A glutamate lies among the aromatic and aliphatic side chains of our site, a negative charge in oily surroundings. It belongs to the target, a bacterial WYL domain-containing protein, for which we have a 71-residue minibinder.

Target: MLDVVAFEPAGDRRWRFPVAALELENSRSDDRVAYSLWKVLCVRAALRVVFCYRRDATEGVALVRHLTDHVVRPMGIVERSNLGGETLLVVGSRDEAATFPYGFFKEWRLDPNTGRFARG

Starting binder: KKKPKKFKVKVFKDEDEMIEDLEKNGDKIDPEASMYVVQIGKFKPPIGSNKSELKGLIKFIIYLIIKYLYN

Backbone model:
Amino acid sequence: MLDVVAFEPAGDRRWRFPVAALELENSRSDDRVAYSLWKVLCVRAALRVVFCYRRDATEGVALVRHLTDHVVRPMGIVERSNLGGETLLVVGSRDEAATFPYGFFKEWRLDPNTGRFARG
Amino acid sequence: KKKPKKFKVKVFKDEDEMIEDLEKNGDKIDPEASMYVVQIGKFKPPIGSNKSELKGLIKFIIYLIIKYLYN
């Protein structure tokens, strides 16, 4: 189940697909974060976000590499191209808690062509 | 290119709160609201559960929505 959704209000009382879908994953397990990423990738949305947390920036990079290798790269190029929208990993560094939220969180944006995340 | 006027977001802790808001307004969308954000899952904030940290997380979610969807 997704944790948060955002949608544009509908003045005609019709339900609209979410424009944003977000997962907030506190687990230290790489596999739990991978599952959360997989879940948002299964959703039709213009913006997909996974919030996750590690001790420091070095561990954050390692997590992003793990997710690239185990979730994104296993997708075929056609599947990635058909995703549409933006997909973000937002990794908080617990050793930077004093800068919460804007410095604490590092944004990684998916490039569907390469299957890699780049700092945003 | 001109940006829309001030981007305003209504945030709801669950679907019932959102529905109650719509009913109070005669099922009309708030004309000043650009986006509705609804928590639909159960979660704990990553830096404790205090009120200040939850507000900071919500602000960051709105920041991401504006940055990546609104351009």
């Amino acid at each position: 189940m997704l944790d948060v959704v955002a949608f544009e209000p509908a003045g005609d009382r019709r339900w609209r697909f979410p424009v944003a879908a977000l997962e907030l994953e506190n687990s230290r397990s790489d596999d739990r974060v991978a599952y959360s990423l997989w879940k948002v990738l299964c959703v039709r949305a213009a913006l997909r976000v996974v919030f996750c947390y590690r001790r420091d920036a070095t561990e954050g990079v390692a997590l992003v590499r793990h997710l690239t290798d185990h979730v994104v790269r296993p997708m075929g190029i056609v599947e990635r191209s058909n995703l549409g929208g933006e997909t973000l990993l937002v990794v908080g560094s617990r050793d930077e808690a004093a800068t919460f939220p804007y410095g604490f969180f590092k944004e990684w944006r998916l490039d569907p062509n390469t299957g890699r995340f780049a700092r945003g | 290119k001109k940006k829309p006027k001030k981007f305003k977001v209504k945030v709801f802790k669950d679907e019932d709160e959102m529905i109650e808001d719509l009913e109070k307004n005669g099922d009309k969308i708030d004309p000043e609201a650009s986006m509705y954000v609804v928590q639909i899952g159960k979660f704990k904030p990553p830096i404790g559960s205090n009120k200040s940290e939850l507000k900071g997380l919500i602000k960051f979610i709105i920041y991401l929505i504006i940055k990546y969807l609104y351009n």

That glutamate is the target's E107. The binder lays its second helix beside it and pairs its second strand with a target strand. Every structure and outcome here is a computer prediction, untested by experiment.

Q: Y63, on the binder's second helix, rests against the target's Y102 and hydrogen-bonds to E107. If we are deciding whether to order Y63→F, should we expect better or worse binding?

A: Neither; the prediction is about the same, so the starting design stays. Phenylalanine loses the hydrogen bond but still meets Y102, suggesting that the hydroxyl is dispensable.

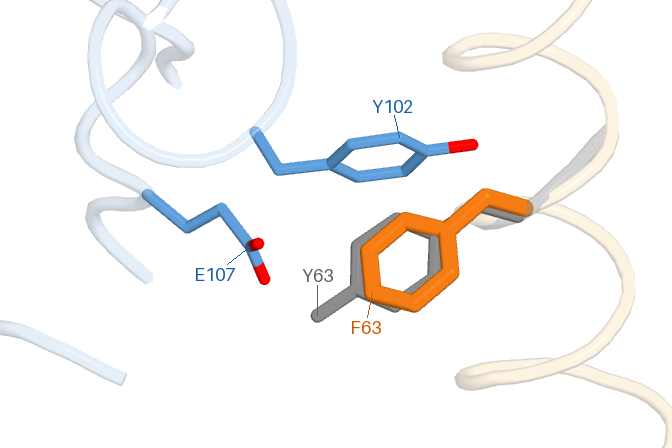
Y63→F beside the target's Y102 and E107, with the old side chain gray, the new one orange and target residues blue. Only one of the repeated predictions is pictured each time, with dashes for its possible hydrogen bonds; the text counts only contacts that most of the models share.

Q: The binder's loop residue F43 lies against the target's D3 and L24. How would you rate F43→R?

A: Beneficial, most likely, and this design becomes the running best. Arginine only grazes the target's M1, while the binder's L64 and Y68 gain contacts with L88 and R109. A positive charge may suit the neighborhood of acidic D3, though no salt bridge appears in this model.

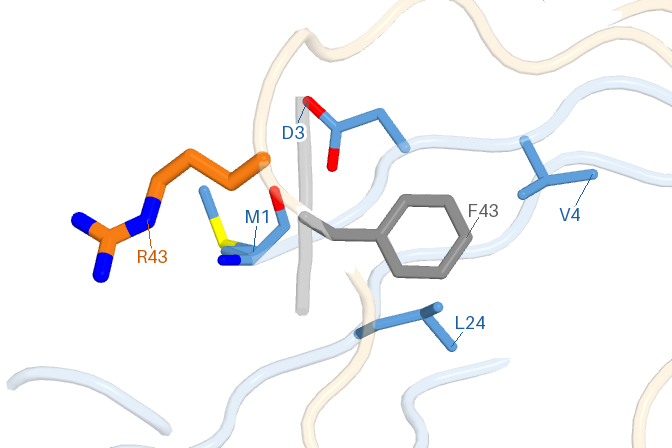
F43→R with the target's M1, D3, V4 and L24.

Q: V38, in the binder's second strand, makes a backbone hydrogen bond with the target's V5. Will the target be held less tightly after V38→M?

A: No, about equally tightly in the prediction, and we keep valine. Methionine preserves the bond and adds packing on V5, but lost contacts with the target's N26 and F104 may offset that.

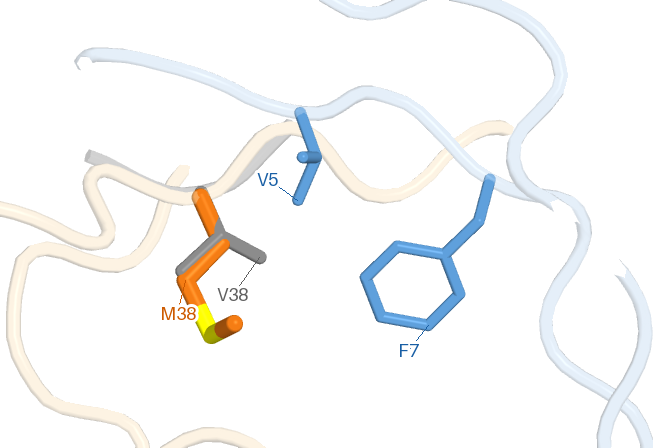
V38→M near the target's V5 and F7.

Q: On the same binder strand, S34 touches the target's P9. Is it fair to say that S34→M outperforms the running best?

A: No, predicted binding is on par, and serine stays. Methionine meets the target's F7 instead, while the binder's Y36 loses its packing there, so one contact seems merely to replace another.

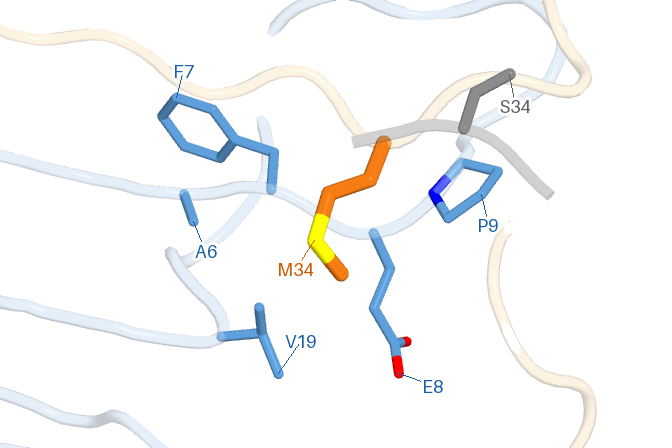
S34→M with the target's A6, F7, E8, P9 and V19.

Q: F60, on the binder's second helix, nestles among the target's F51, V90, P101, Y102, F105 and E107. Is F60→E a stronger or weaker binder?

A: Far weaker, by prediction. Glutamate retains only F51 and F105 and brings its negative charge close to E107. Lost hydrophobic packing and repulsion probably both contribute.

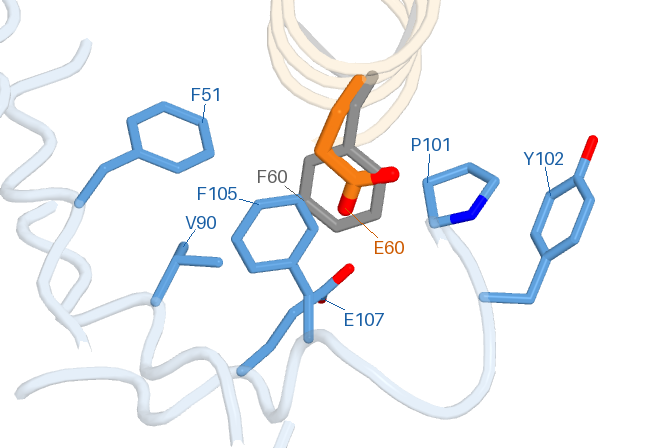
F60→E among the target's F51, V90, P101, Y102, F105 and E107.

Q: The binder's strand residue V37 only brushes the target's V4, V5 and A6. Is V37→P a stronger binder than the running best?

A: No, it is predicted to be much weaker. Proline still brushes V5 and A6, so the contacts explain little. It lacks a backbone NH and restricts the chain's shape, which probably suits a paired strand badly.

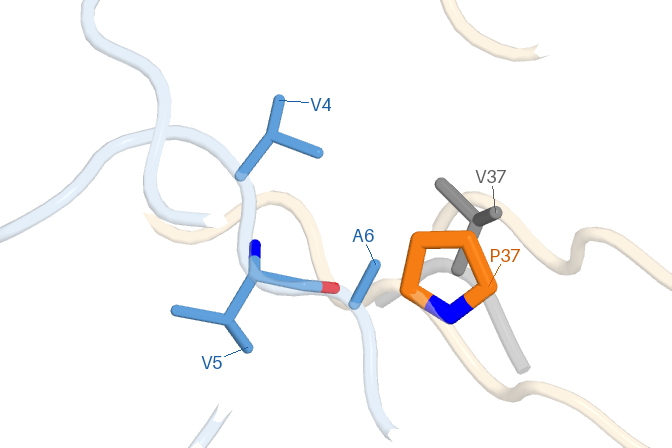
V37→P alongside the target's V4, V5 and A6.

Q: Late in the binder's second helix, Y68 leans on the target's L88 and R109 and hydrogen-bonds to E107. Would an order for Y68→H buy better or worse binding?

A: Neither, as modelled, and tyrosine stays. Histidine keeps L88 and the bond to E107, and touches L47 in place of R109. Either polar ring can apparently do this job.

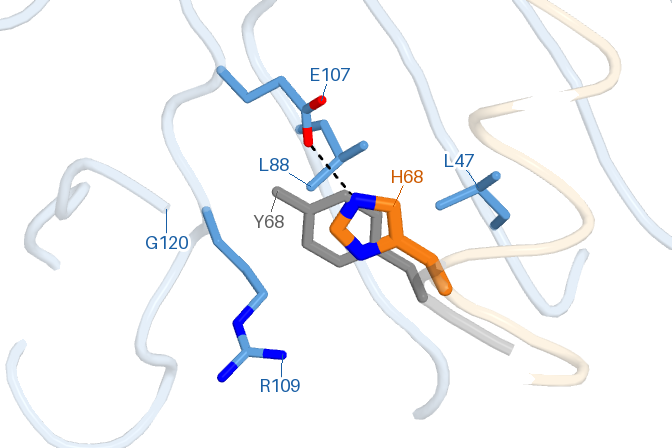
Y68→H with the target's L47, L88, E107, R109 and G120.

Q: E53, early in that binder helix, scarcely reaches the target's F100. How does E53→F rate?

A: Beneficial in the prediction, giving us a new running best. The new ring packs against the target's Y53 and F100, an aromatic patch that plausibly welcomes phenylalanine more than a carboxylate.

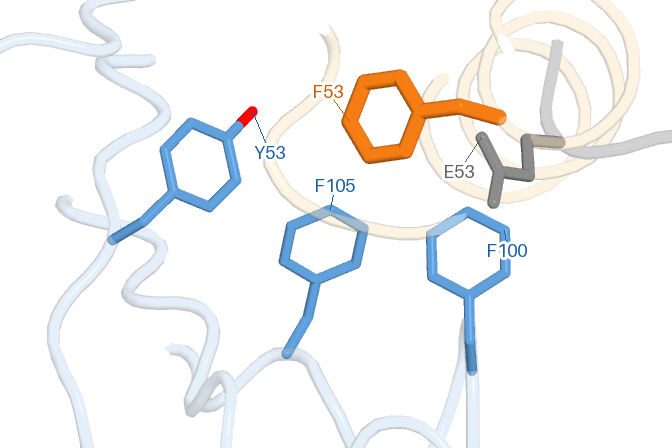
E53→F near the target's Y53, F100 and F105.

Q: In the running best, the binder's R43 now forms a salt bridge with the target's D3. Will the grip loosen after the reversal R43→F?

A: Yes, a looser grip is predicted, so arginine stays. Phenylalanine lies against D3 and L24 again, but cannot pair with a charge. The binder's S34 also loses a backbone bond with the target's F7, and both losses may matter.

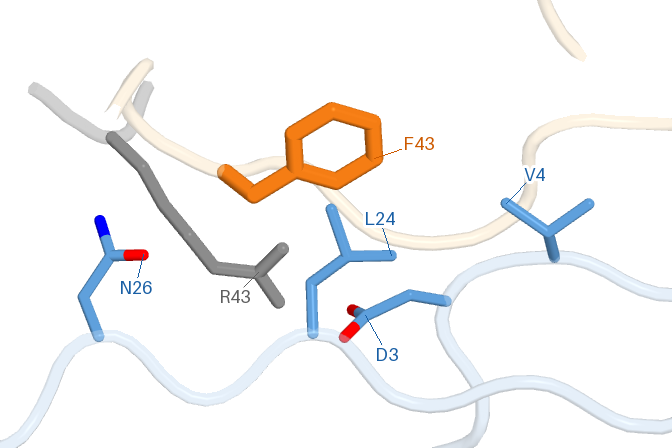
R43→F with the target's D3, V4, L24 and N26.

Q: L57, on the binder's second helix, touches the target's L24, F51 and F105. Can we say that L57→Y outperforms the running best?

A: No, it is predicted to underperform. Tyrosine trades F105 for V4, and the binder's F53 loses the target's Y53. The larger side chain may crowd its neighbor out of place.

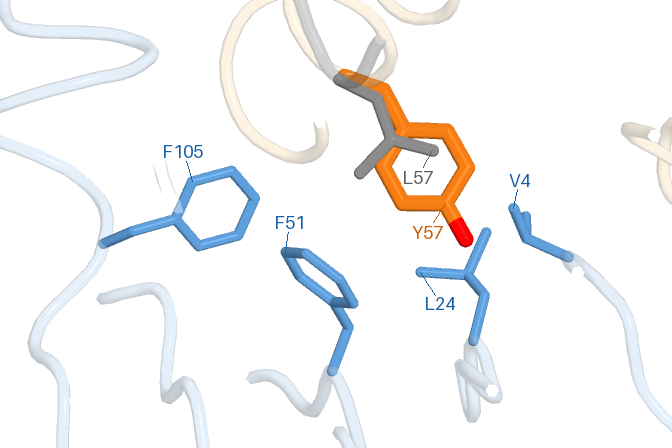
L57→Y among the target's V4, L24, F51 and F105.

Q: The binder's V37 now sits against the target's V4. Is V37→I stronger or weaker?

A: Stronger, as computed, and it becomes the running best. Isoleucine touches the same V4, so the contacts offer no clear explanation. Unlike proline, it keeps valine's strand-friendly branching, and its extra carbon may improve the fit.

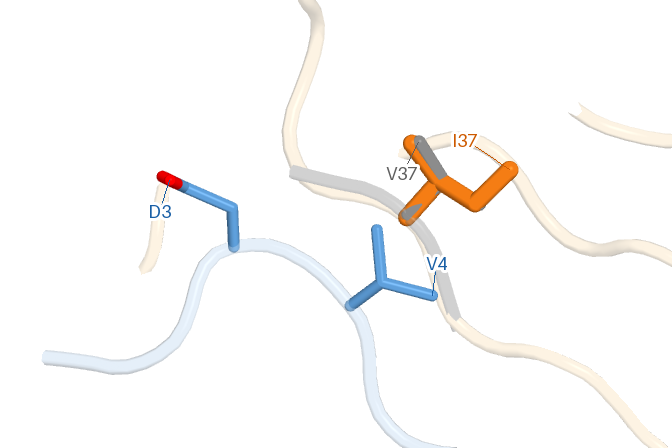
V37→I beside the target's D3 and V4.

Q: M35, in the same binder strand, also touches the target's V4. Does M35→Q make a stronger binder?

A: No, the prediction is far weaker. Glutamine meets A6 instead, and the binder's D27 and D30 lose contacts with the target's W15 and A10. A polar amide probably replaces methionine poorly here, unsettling the preceding loop.

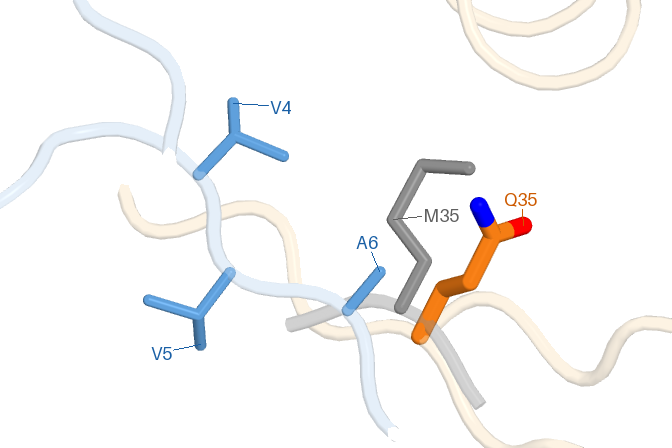
M35→Q with the target's V4, V5 and A6.

Q: In that binder loop, A33 rests on the target's P9. If we order A33→I, should we expect better or worse?

A: Worse; predicted binding drops. Isoleucine hardly touches P9, and although the binder's M35 gains the target's A6 and F7, its D27 loses W15. The close fit may need a small side chain.

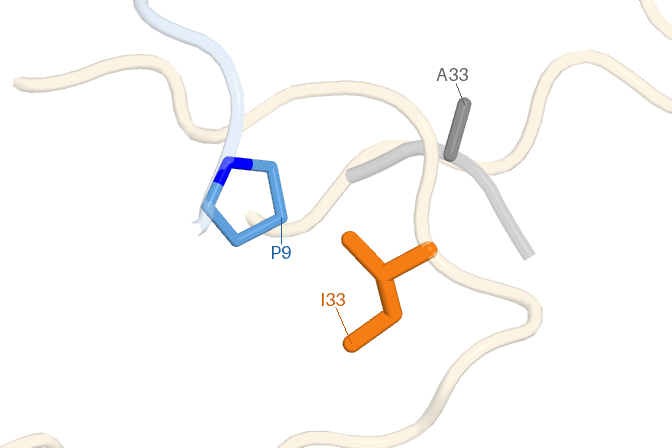
A33→I near the target's P9, with the old binder laid onto the new pose.

Q: The binder's R43 pairs with the target's D3 and hydrogen-bonds to the backbone of L24. What is your rating of R43→M?

A: Harmful, most likely. Methionine packs against L24 but makes neither polar interaction. With phenylalanine also predicted to trail arginine, the charged tip seems to matter more than length or bulk.

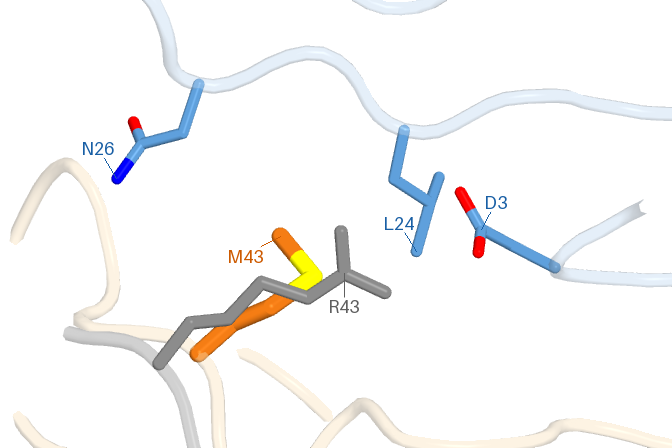
R43→M with the target's D3, L24 and N26.

Q: Q39, just past the binder's second strand, has no lasting contact with the target. Will the target be bound less tightly after Q39→F?

A: Yes, far less tightly in the prediction. Phenylalanine reaches the target's V4, but the binder shifts its pose and loses contacts, including D27 with the target's W15. Accommodating the ring seems to cost more than it earns.

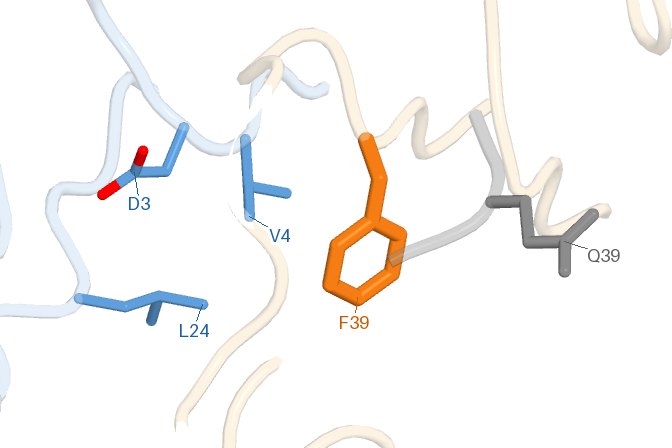
Q39→F near the target's D3, V4 and L24, with the old binder laid onto the new pose.

Q: The binder's loop residue D27 forms a salt bridge with the target's R13, pairs backbones with R14 and lies against R14 and W15. Would you say D27→E outperforms the running best?

A: No, it falls short in the prediction. Glutamate holds no steady contact, and the binder's I29 loses the target's G11. The charge is unchanged, so the extra methylene probably spoils the geometry.

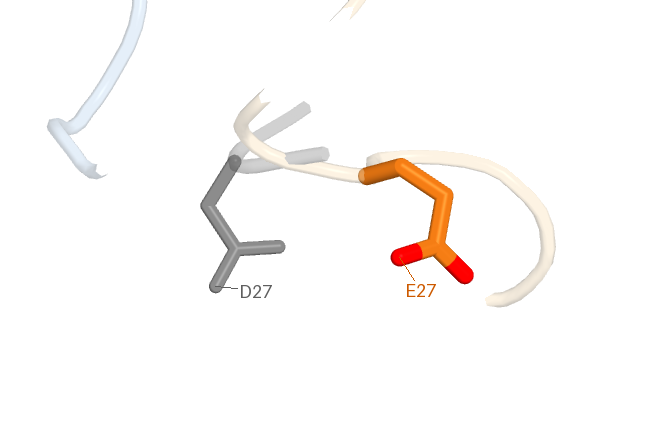
D27→E, with no target residue close enough to be drawn.

The best design overall carries F43→R, E53→F and V37→I. It is predicted to bind far better than the start, with a confidently modelled interface.

Final binder: KKKPKKFKVKVFKDEDEMIEDLEKNGDKIDPEASMYIVQIGKRKPPIGSNKSFLKGLIKFIIYLIIKYLYN

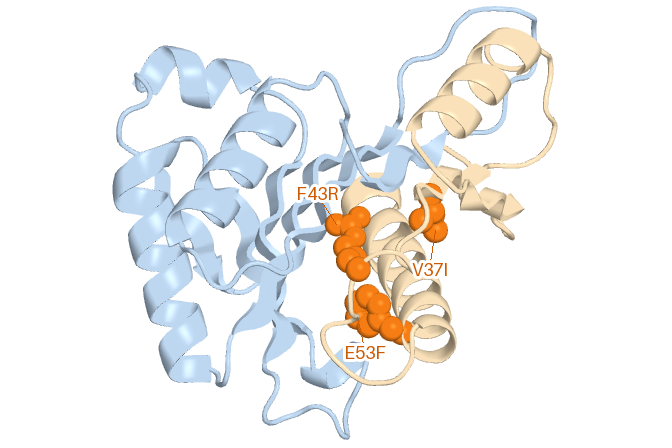
The whole final complex, with the target pale blue, the binder pale orange and side chains that differ from the start as orange spheres.

So what does this target want? The predictions favor a binder helix with F60 in the hydrophobic pocket around the target's F51, Y102 and F105, leucine over tyrosine at 57, and an aromatic ring at 53 facing the target's Y53 and F100. The binder's Y63, K67 and Y68 make polar contacts with the target's E107, although phenylalanine at 63 or histidine at 68 does about as well.

Along the target's strand from D3 to F7, the predictions favor backbone pairing, with the binder's hydrophobic M35 and I37 against V4. In the flanking binder loops, they favor arginine at 43 for the target's D3, aspartate at 27 for its R13, and a small residue at 33 against its P9. They disfavor a negative charge at binder position 60, proline at 37, a polar amide at 35 and a bulky ring at 39.